Engineer: The target is a DUF4262 domain-containing protein from Micromonosporaceae, possibly just one domain of it.

Target sequence: MRGRNWQPTERTGGPIDEVFDNLRQNIPHLLIERLDVTHPSDDDNVYFLGVSPRPDLVQIDTAPHGQPPFIIEADQRIVTDDPLHAATTTRAWLDQLTA

Starting 94-residue minibinder: SLSKEMAKVFASLRKSNLAEVSDNRLERKAERFPPEEQEEVKEAFIEMKELVKEGKIEEAIKVLKEQFGEMVKGMSEDTQRNFELLLDKLKSLQ

Predicted starting complex, target first:
């Protein structure tokens, strides 16, 4: 894997934390990995979300510190500032991709 | 920036199951490129996927090098590194 597990106790300090909390509460086998970078200037505000054994079904990009805009990408893409909209969309797409 | 968007695309592809990623998802990744390049990039990603499905890994690497090899030379070290990591992933499938 080229990312690192984003543990349930890890926080960005921004609204994306609420998105991840919502998703974990509703999807018991959710996998979240954050892009692993080796240089401090690299943009690591990319998260890969899946349900085992499929680790990368939905990608979410944020601004630094977990801030919007959120880019939610799978077969489709949306851009939203709203954590609830991001969570609802991501959950819907994960459900569809794992059905 | 384009350089940062490209790095993210290469990182995402590196994480994907390249034989099974949908054409729609590859199109979404191509949409991160300038509009005038998007169709060419999409076609390169789809061709790379089809070659991986056929086990033609060296040919898939060639497709990516032909599409991006010169472009990445003008990009950040992060972007160049992520492109090389994607090529390394493909080599590991052999």

How does the binder sit?

Analyst: All structures and binding effects here are predictions from computer models, not measurements. The binder's first two helices lie against the target's strands and nearby loops. From helix 1, Lys8 forms salt bridges with target Asp43 and Asp61, and Lys15 with target Glu33. From helix 2, Arg25 pairs with target Asp56, Lys29 with Glu73, Glu31 with Arg77, and Arg32 with Asp61 and Glu73. On helix 5, Arg81 reaches target Asp42.

Engineer: The first round changes the binder's lysine 8 to leucine and lysine 15 to methionine. What happens?

Analyst: Predicted binding is weaker. Leu8 still rests on target Val46 and Met15 on Phe48, but neither is charged, so the salt bridges to target Asp43, Asp61 and Glu33 disappear. Hydrophobic contact apparently does not make up for them.

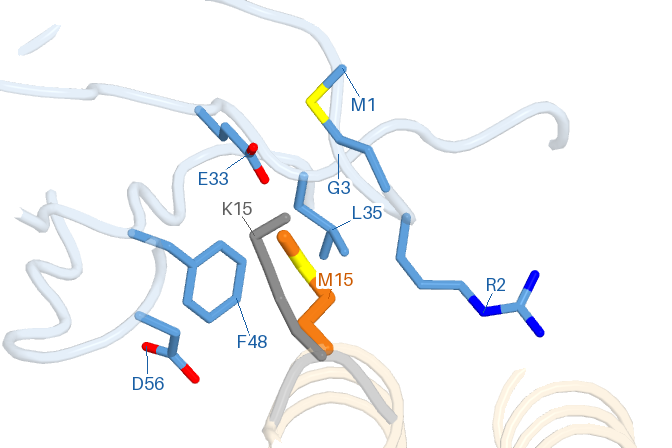
Lysine 15 to methionine near target Glu33, Phe48 and Asp56, with the old side chain gray, the new one orange and target residues blue. Dashes in these pictures mark polar contacts in a single prediction; some don't hold up in repeat predictions, and the text doesn't count them.

Engineer: What about lysine 8 to leucine with glutamate 31 to aspartate?

Analyst: That comes out far behind in the prediction. No reliable binding arrangement emerges, so the new contacts are unknown. Leucine cannot keep Lys8's salt bridges, and the shorter aspartate may struggle to reach target Arg77.

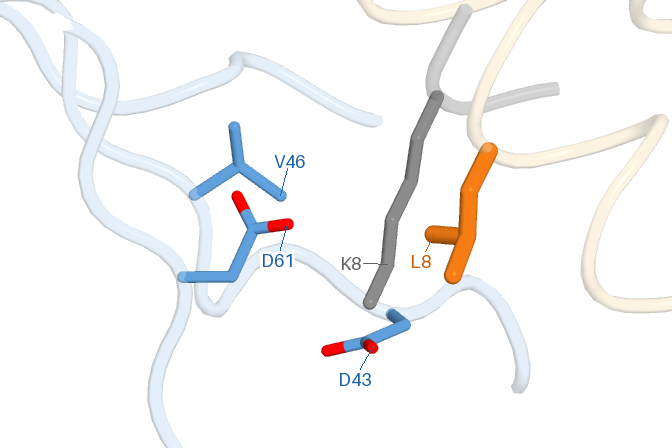
Lysine 8 to leucine, with target Asp43, Val46 and Asp61.

Engineer: Next are arginine 25 to isoleucine and lysine 29 to asparagine.

Analyst: Predicted affinity decreases sharply, and the binder's placement becomes uncertain. In the parent sequence, Arg25 pairs with target Asp56 and hydrogen-bonds to the backbone there and at Leu57, while Lys29 pairs with target Glu73. Shorter, neutral replacements probably leave those acids unpartnered.

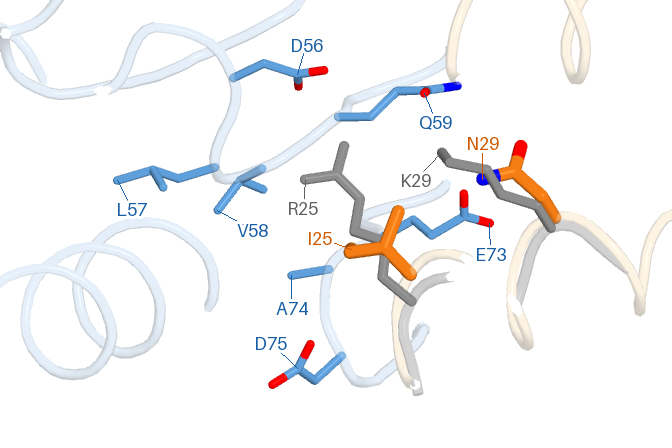
Arginine 25 to isoleucine and lysine 29 to asparagine, overlaid on the earlier pose near target Asp56, Leu57 and Glu73.

Engineer: And alanine 11 to isoleucine with arginine 32 to glutamine?

Analyst: Predicted binding is much weaker. Ile11 packs against target Leu35, which alanine only grazes, and Gln32 replaces a like-charge encounter with target Arg77 with a hydrogen bond. However, the bridges from position 32 to target Asp61 and Glu73 are gone. That is the likelier cost, though neither change is tried alone.

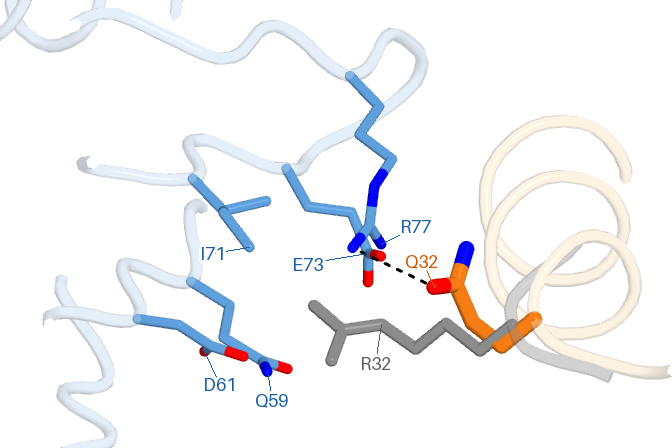
Arginine 32 to glutamine, with target Asp61, Glu73 and Arg77.

Engineer: How do arginine 32 to leucine and arginine 81 to leucine fare?

Analyst: They come out behind in the prediction. Leu32, in helix 2, only brushes target Glu73 and Arg77, and Leu81, in helix 5, settles against target Thr38 instead of pairing with Asp42. Both give up charge pairing for nonpolar contact, seemingly a poor trade.

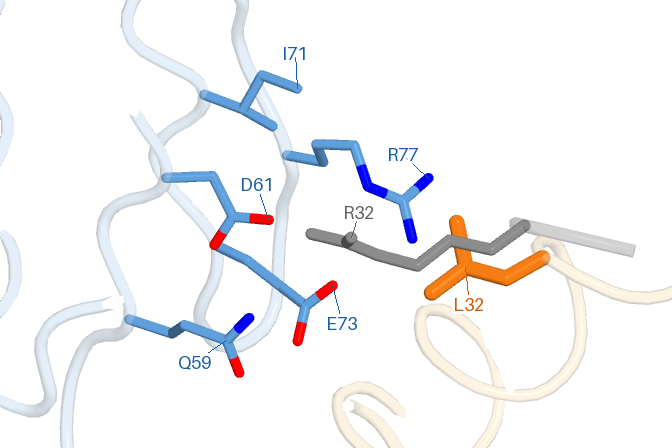
Arginine 32 to leucine beside target Asp61, Glu73 and Arg77.

Engineer: Now lysine 15 to glutamate and asparagine 24 to arginine.

Analyst: Predicted affinity falls steeply, with no trustworthy pose. Lys15 sits by target Glu33 and Asp56, which would likely repel a glutamate. Asn24 rests on target Asp75, where arginine might seem suitable, but its own effect cannot be separated out.

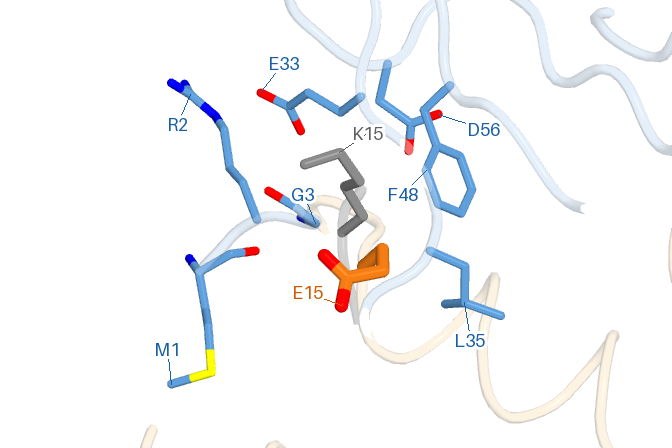
Lysine 15 to glutamate, with target Glu33, Phe48 and Asp56.

Engineer: What does lysine 15 to arginine do?

Analyst: Predicted binding is stronger, and this becomes the parent sequence. Arg15 keeps the bridge to target Glu33 and the contact with Phe48, and adds a bridge to Asp56. Arginine's longer reach and broad charged tip plausibly let it serve both acids.

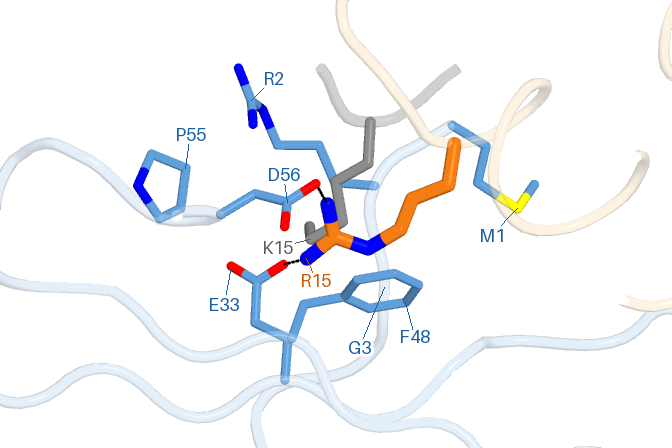
Lysine 15 to arginine among target Glu33, Phe48 and Asp56.

Engineer: Then glutamate 31 to isoleucine?

Analyst: The design falls far behind in the prediction and has no dependable pose. Glu31 only skims target Arg77 in the current parent, so the contacts hardly explain so large a loss. Its charge may still help, or a beta-branched residue may suit helix 2 less well.

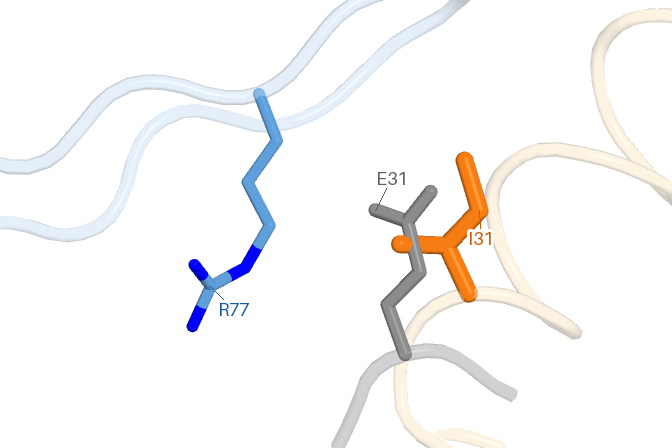
Glutamate 31 to isoleucine, with target Arg77.

Engineer: The next round pairs glutamate 31 to aspartate with arginine 32 to glutamate.

Analyst: Predicted affinity decreases greatly. Asp31 makes no lasting contact with the target. Glu32 gains a bridge to target Arg77, but loses those to Asp61 and Glu73 and now faces Glu73 with a like charge. The acids appear to dominate this spot.

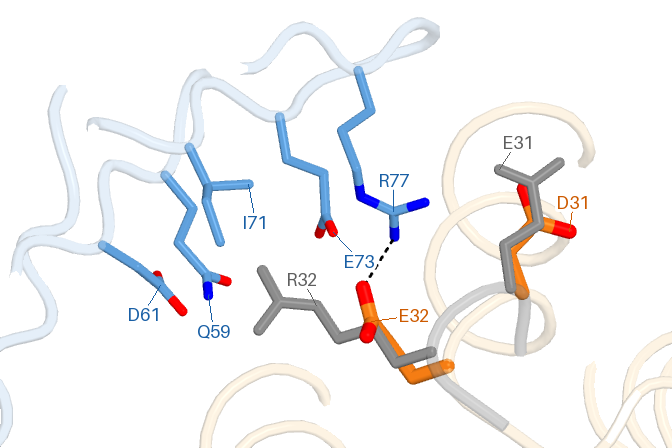
Arginine 32 to glutamate and glutamate 31 to aspartate, with target Asp61, Glu73 and Arg77.

Engineer: What about lysine 8 to glutamine and arginine 28 to tyrosine?

Analyst: Predicted binding is far weaker, and the complex cannot be modelled with confidence. Glutamine lacks the charge Lys8 offers target Asp43 and Asp61. Arg28 lies along target Glu73, Asp75, Gln76 and Arg77 and hydrogen-bonds to the Asp75 backbone, a fit that a rigid ring may not reproduce.

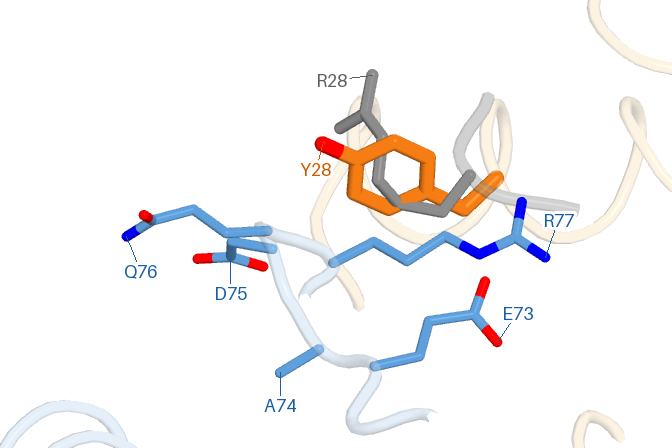
Arginine 28 to tyrosine, with target Glu73, Asp75, Gln76 and Arg77.

Engineer: And arginine 14 to alanine with asparagine 82 to glutamine?

Analyst: This pair comes out ahead in the prediction, and both changes join the parent sequence. Arg14, in helix 1, has only glancing contacts with target Met1, Asp36 and Thr38, and alanine has no steady ones. Gln82, in helix 5, loses asparagine's hydrogen bond to target Asp42 and just grazes Leu35 and Asp36. These contacts do not explain the gain.

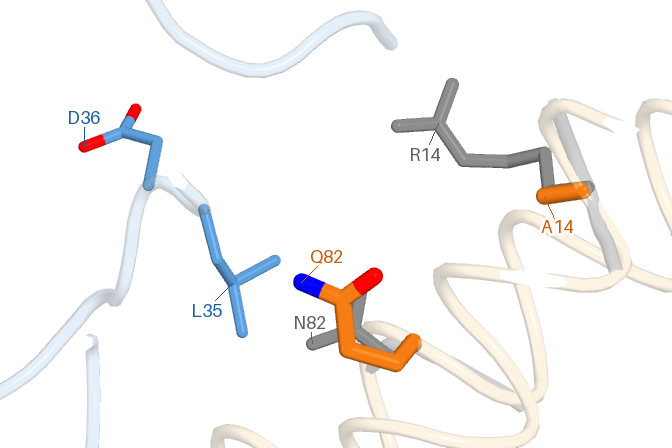
Arginine 14 to alanine and asparagine 82 to glutamine near target Leu35 and Asp36, with the old binder overlaid on the new pose.

Engineer: Next come lysine 8 to arginine and leucine 85 to phenylalanine.

Analyst: Predicted affinity increases, so both are carried forward. Arg8 retains the bridges to target Asp43 and Asp61 and adds a hydrogen bond to the Thr62 backbone. Phe85, in helix 5, covers target Thr38 as well as Met1, which leucine already touches. Either could contribute, since each keeps its chemistry while reaching further. In this model Gln82 also hydrogen-bonds to target Asp42.

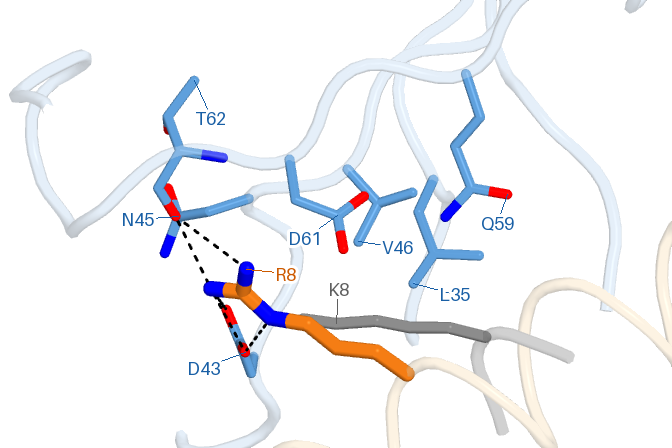
Lysine 8 to arginine, with target Asp43, Val46, Asp61 and Thr62.

Engineer: How about aspartate 78 to arginine and phenylalanine 85 to methionine?

Analyst: They come out well behind in the prediction. Arg78 removes a like-charge pairing with target Asp42, yet forms no salt bridge and loses aspartate's hydrogen bond to the Asp43 backbone. Met85 keeps target Met1 but loses Thr38, and Gln82 lets go of Asp42. Helix 5 seems to fit less well overall.

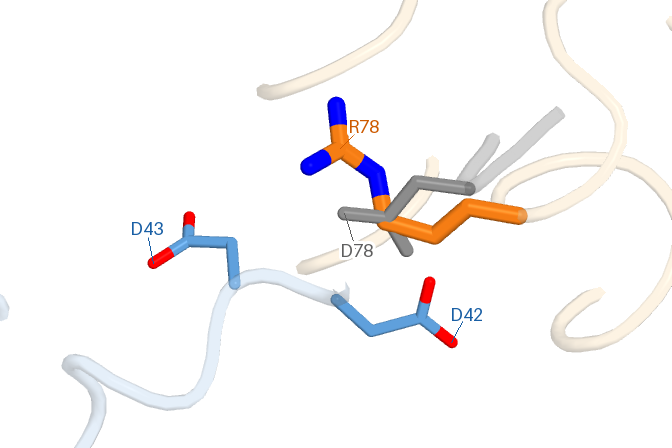
Aspartate 78 to arginine, with target Asp42 and Asp43.

Engineer: And arginine 8 to tyrosine?

Analyst: Predicted binding is much weaker. The ring lies against target Leu35, Asp43, Val46 and Asp61 and hydrogen-bonds to Asp43, but the salt bridges and the Thr62 backbone bond vanish. As a lone change, it suggests that charge matters more here than broad packing.

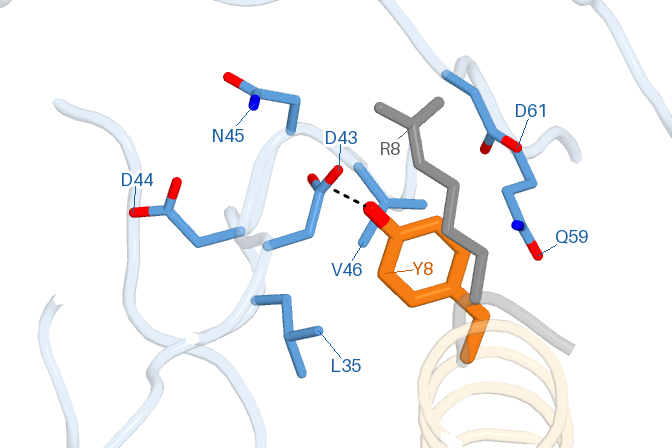
Arginine 8 to tyrosine among target Leu35, Asp43, Val46 and Asp61.

Engineer: What follows from arginine 81 to asparagine and glutamine 82 to isoleucine?

Analyst: Predicted affinity decreases markedly. Arg81 leans on target His39 and pairs with Asp42, whereas Asn81 holds no steady contact. Ile82 touches target Met1 but cannot keep glutamine's hydrogen bond to Asp42. Stripping that acid of both partners is a plausible cause.

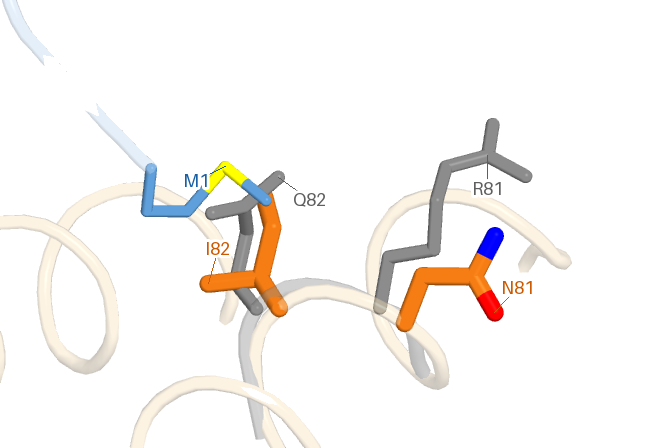
Arginine 81 to asparagine and glutamine 82 to isoleucine near target Met1, with the old binder overlaid on the new pose.

Engineer: Now arginine 32 to valine and arginine 81 to glutamine.

Analyst: The prediction puts this far behind. Val32 makes no consistent target contact and Gln81 merely brushes target Thr38, so their bridges to Asp61, Glu73 and Asp42 are lost. Both positions seem to need length and positive charge, although neither is changed in isolation.

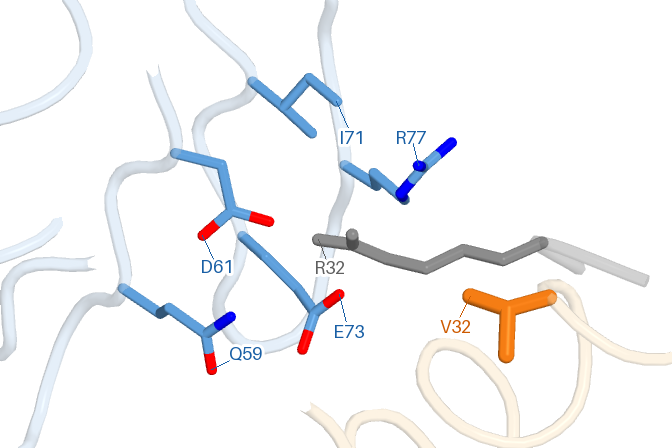
Arginine 32 to valine, with target Asp61, Glu73 and Arg77.

Engineer: What about arginine 15 to aspartate?

Analyst: Predicted binding is far weaker, with no credible pose. Arg15 bridges target Glu33 and Asp56 and lies against Arg2 and Phe48. A short, negative side chain would probably lose that packing and repel both acids.

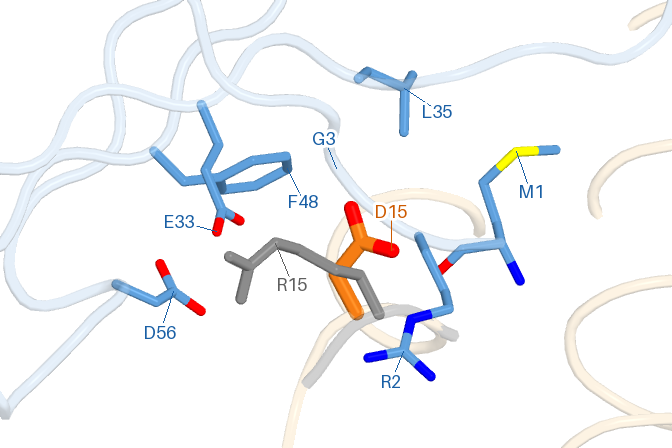
Arginine 15 to aspartate, overlaid on the earlier pose near target Glu33, Phe48 and Asp56.

Engineer: Which design is best overall?

Analyst: The one with lysine 8 to arginine, arginine 14 to alanine, lysine 15 to arginine, asparagine 82 to glutamine and leucine 85 to phenylalanine. It comes out far ahead of the start in the prediction, with a confidently modelled interface.

Its sequence is: SLSKEMARVFASLARSNLAEVSDNRLERKAERFPPEEQEEVKEAFIEMKELVKEGKIEEAIKVLKEQFGEMVKGMSEDTQRQFEFLLDKLKSLQ

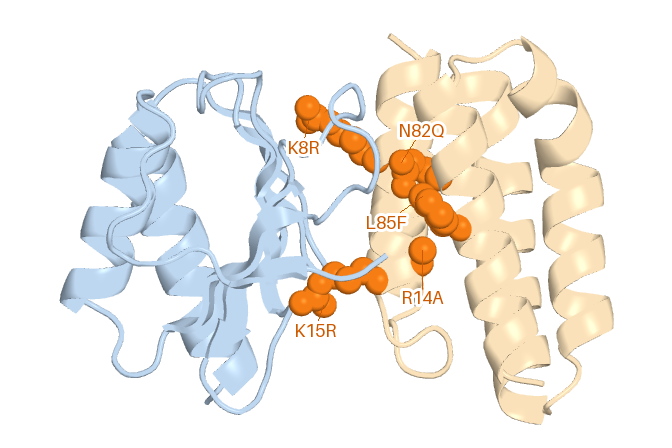
The whole final complex, with the target pale blue, the binder pale orange and side chains that differ from the start as orange spheres.

Engineer: So what does this target want from a binder?

Analyst: The predictions favor long, positive side chains facing its acids. On helix 1, that means Arg8 for target Asp43 and Asp61, and Arg15 for Glu33 and Asp56. On helix 2, they favor keeping Arg25 by target Asp56, Arg28 along the Asp75 loop, Lys29 by Glu73, and Arg32 between Asp61 and Glu73, with Glu31 facing Arg77. On helix 5, the favored combination is Arg81 and Gln82 at target Asp42, Asp78 at the Asp43 backbone, and Phe85 over Met1 and Thr38. Only positions 8, 15 and 31 are changed alone, so the rest is less certain.

The predictions disfavor trading salt bridges for hydrophobic or neutral contacts, putting acids at binder positions 15 or 32, and replacing Glu31. Nor is positive charge a general recipe: the favored design does without Arg14, and its key basic residues each have specific partners within reach.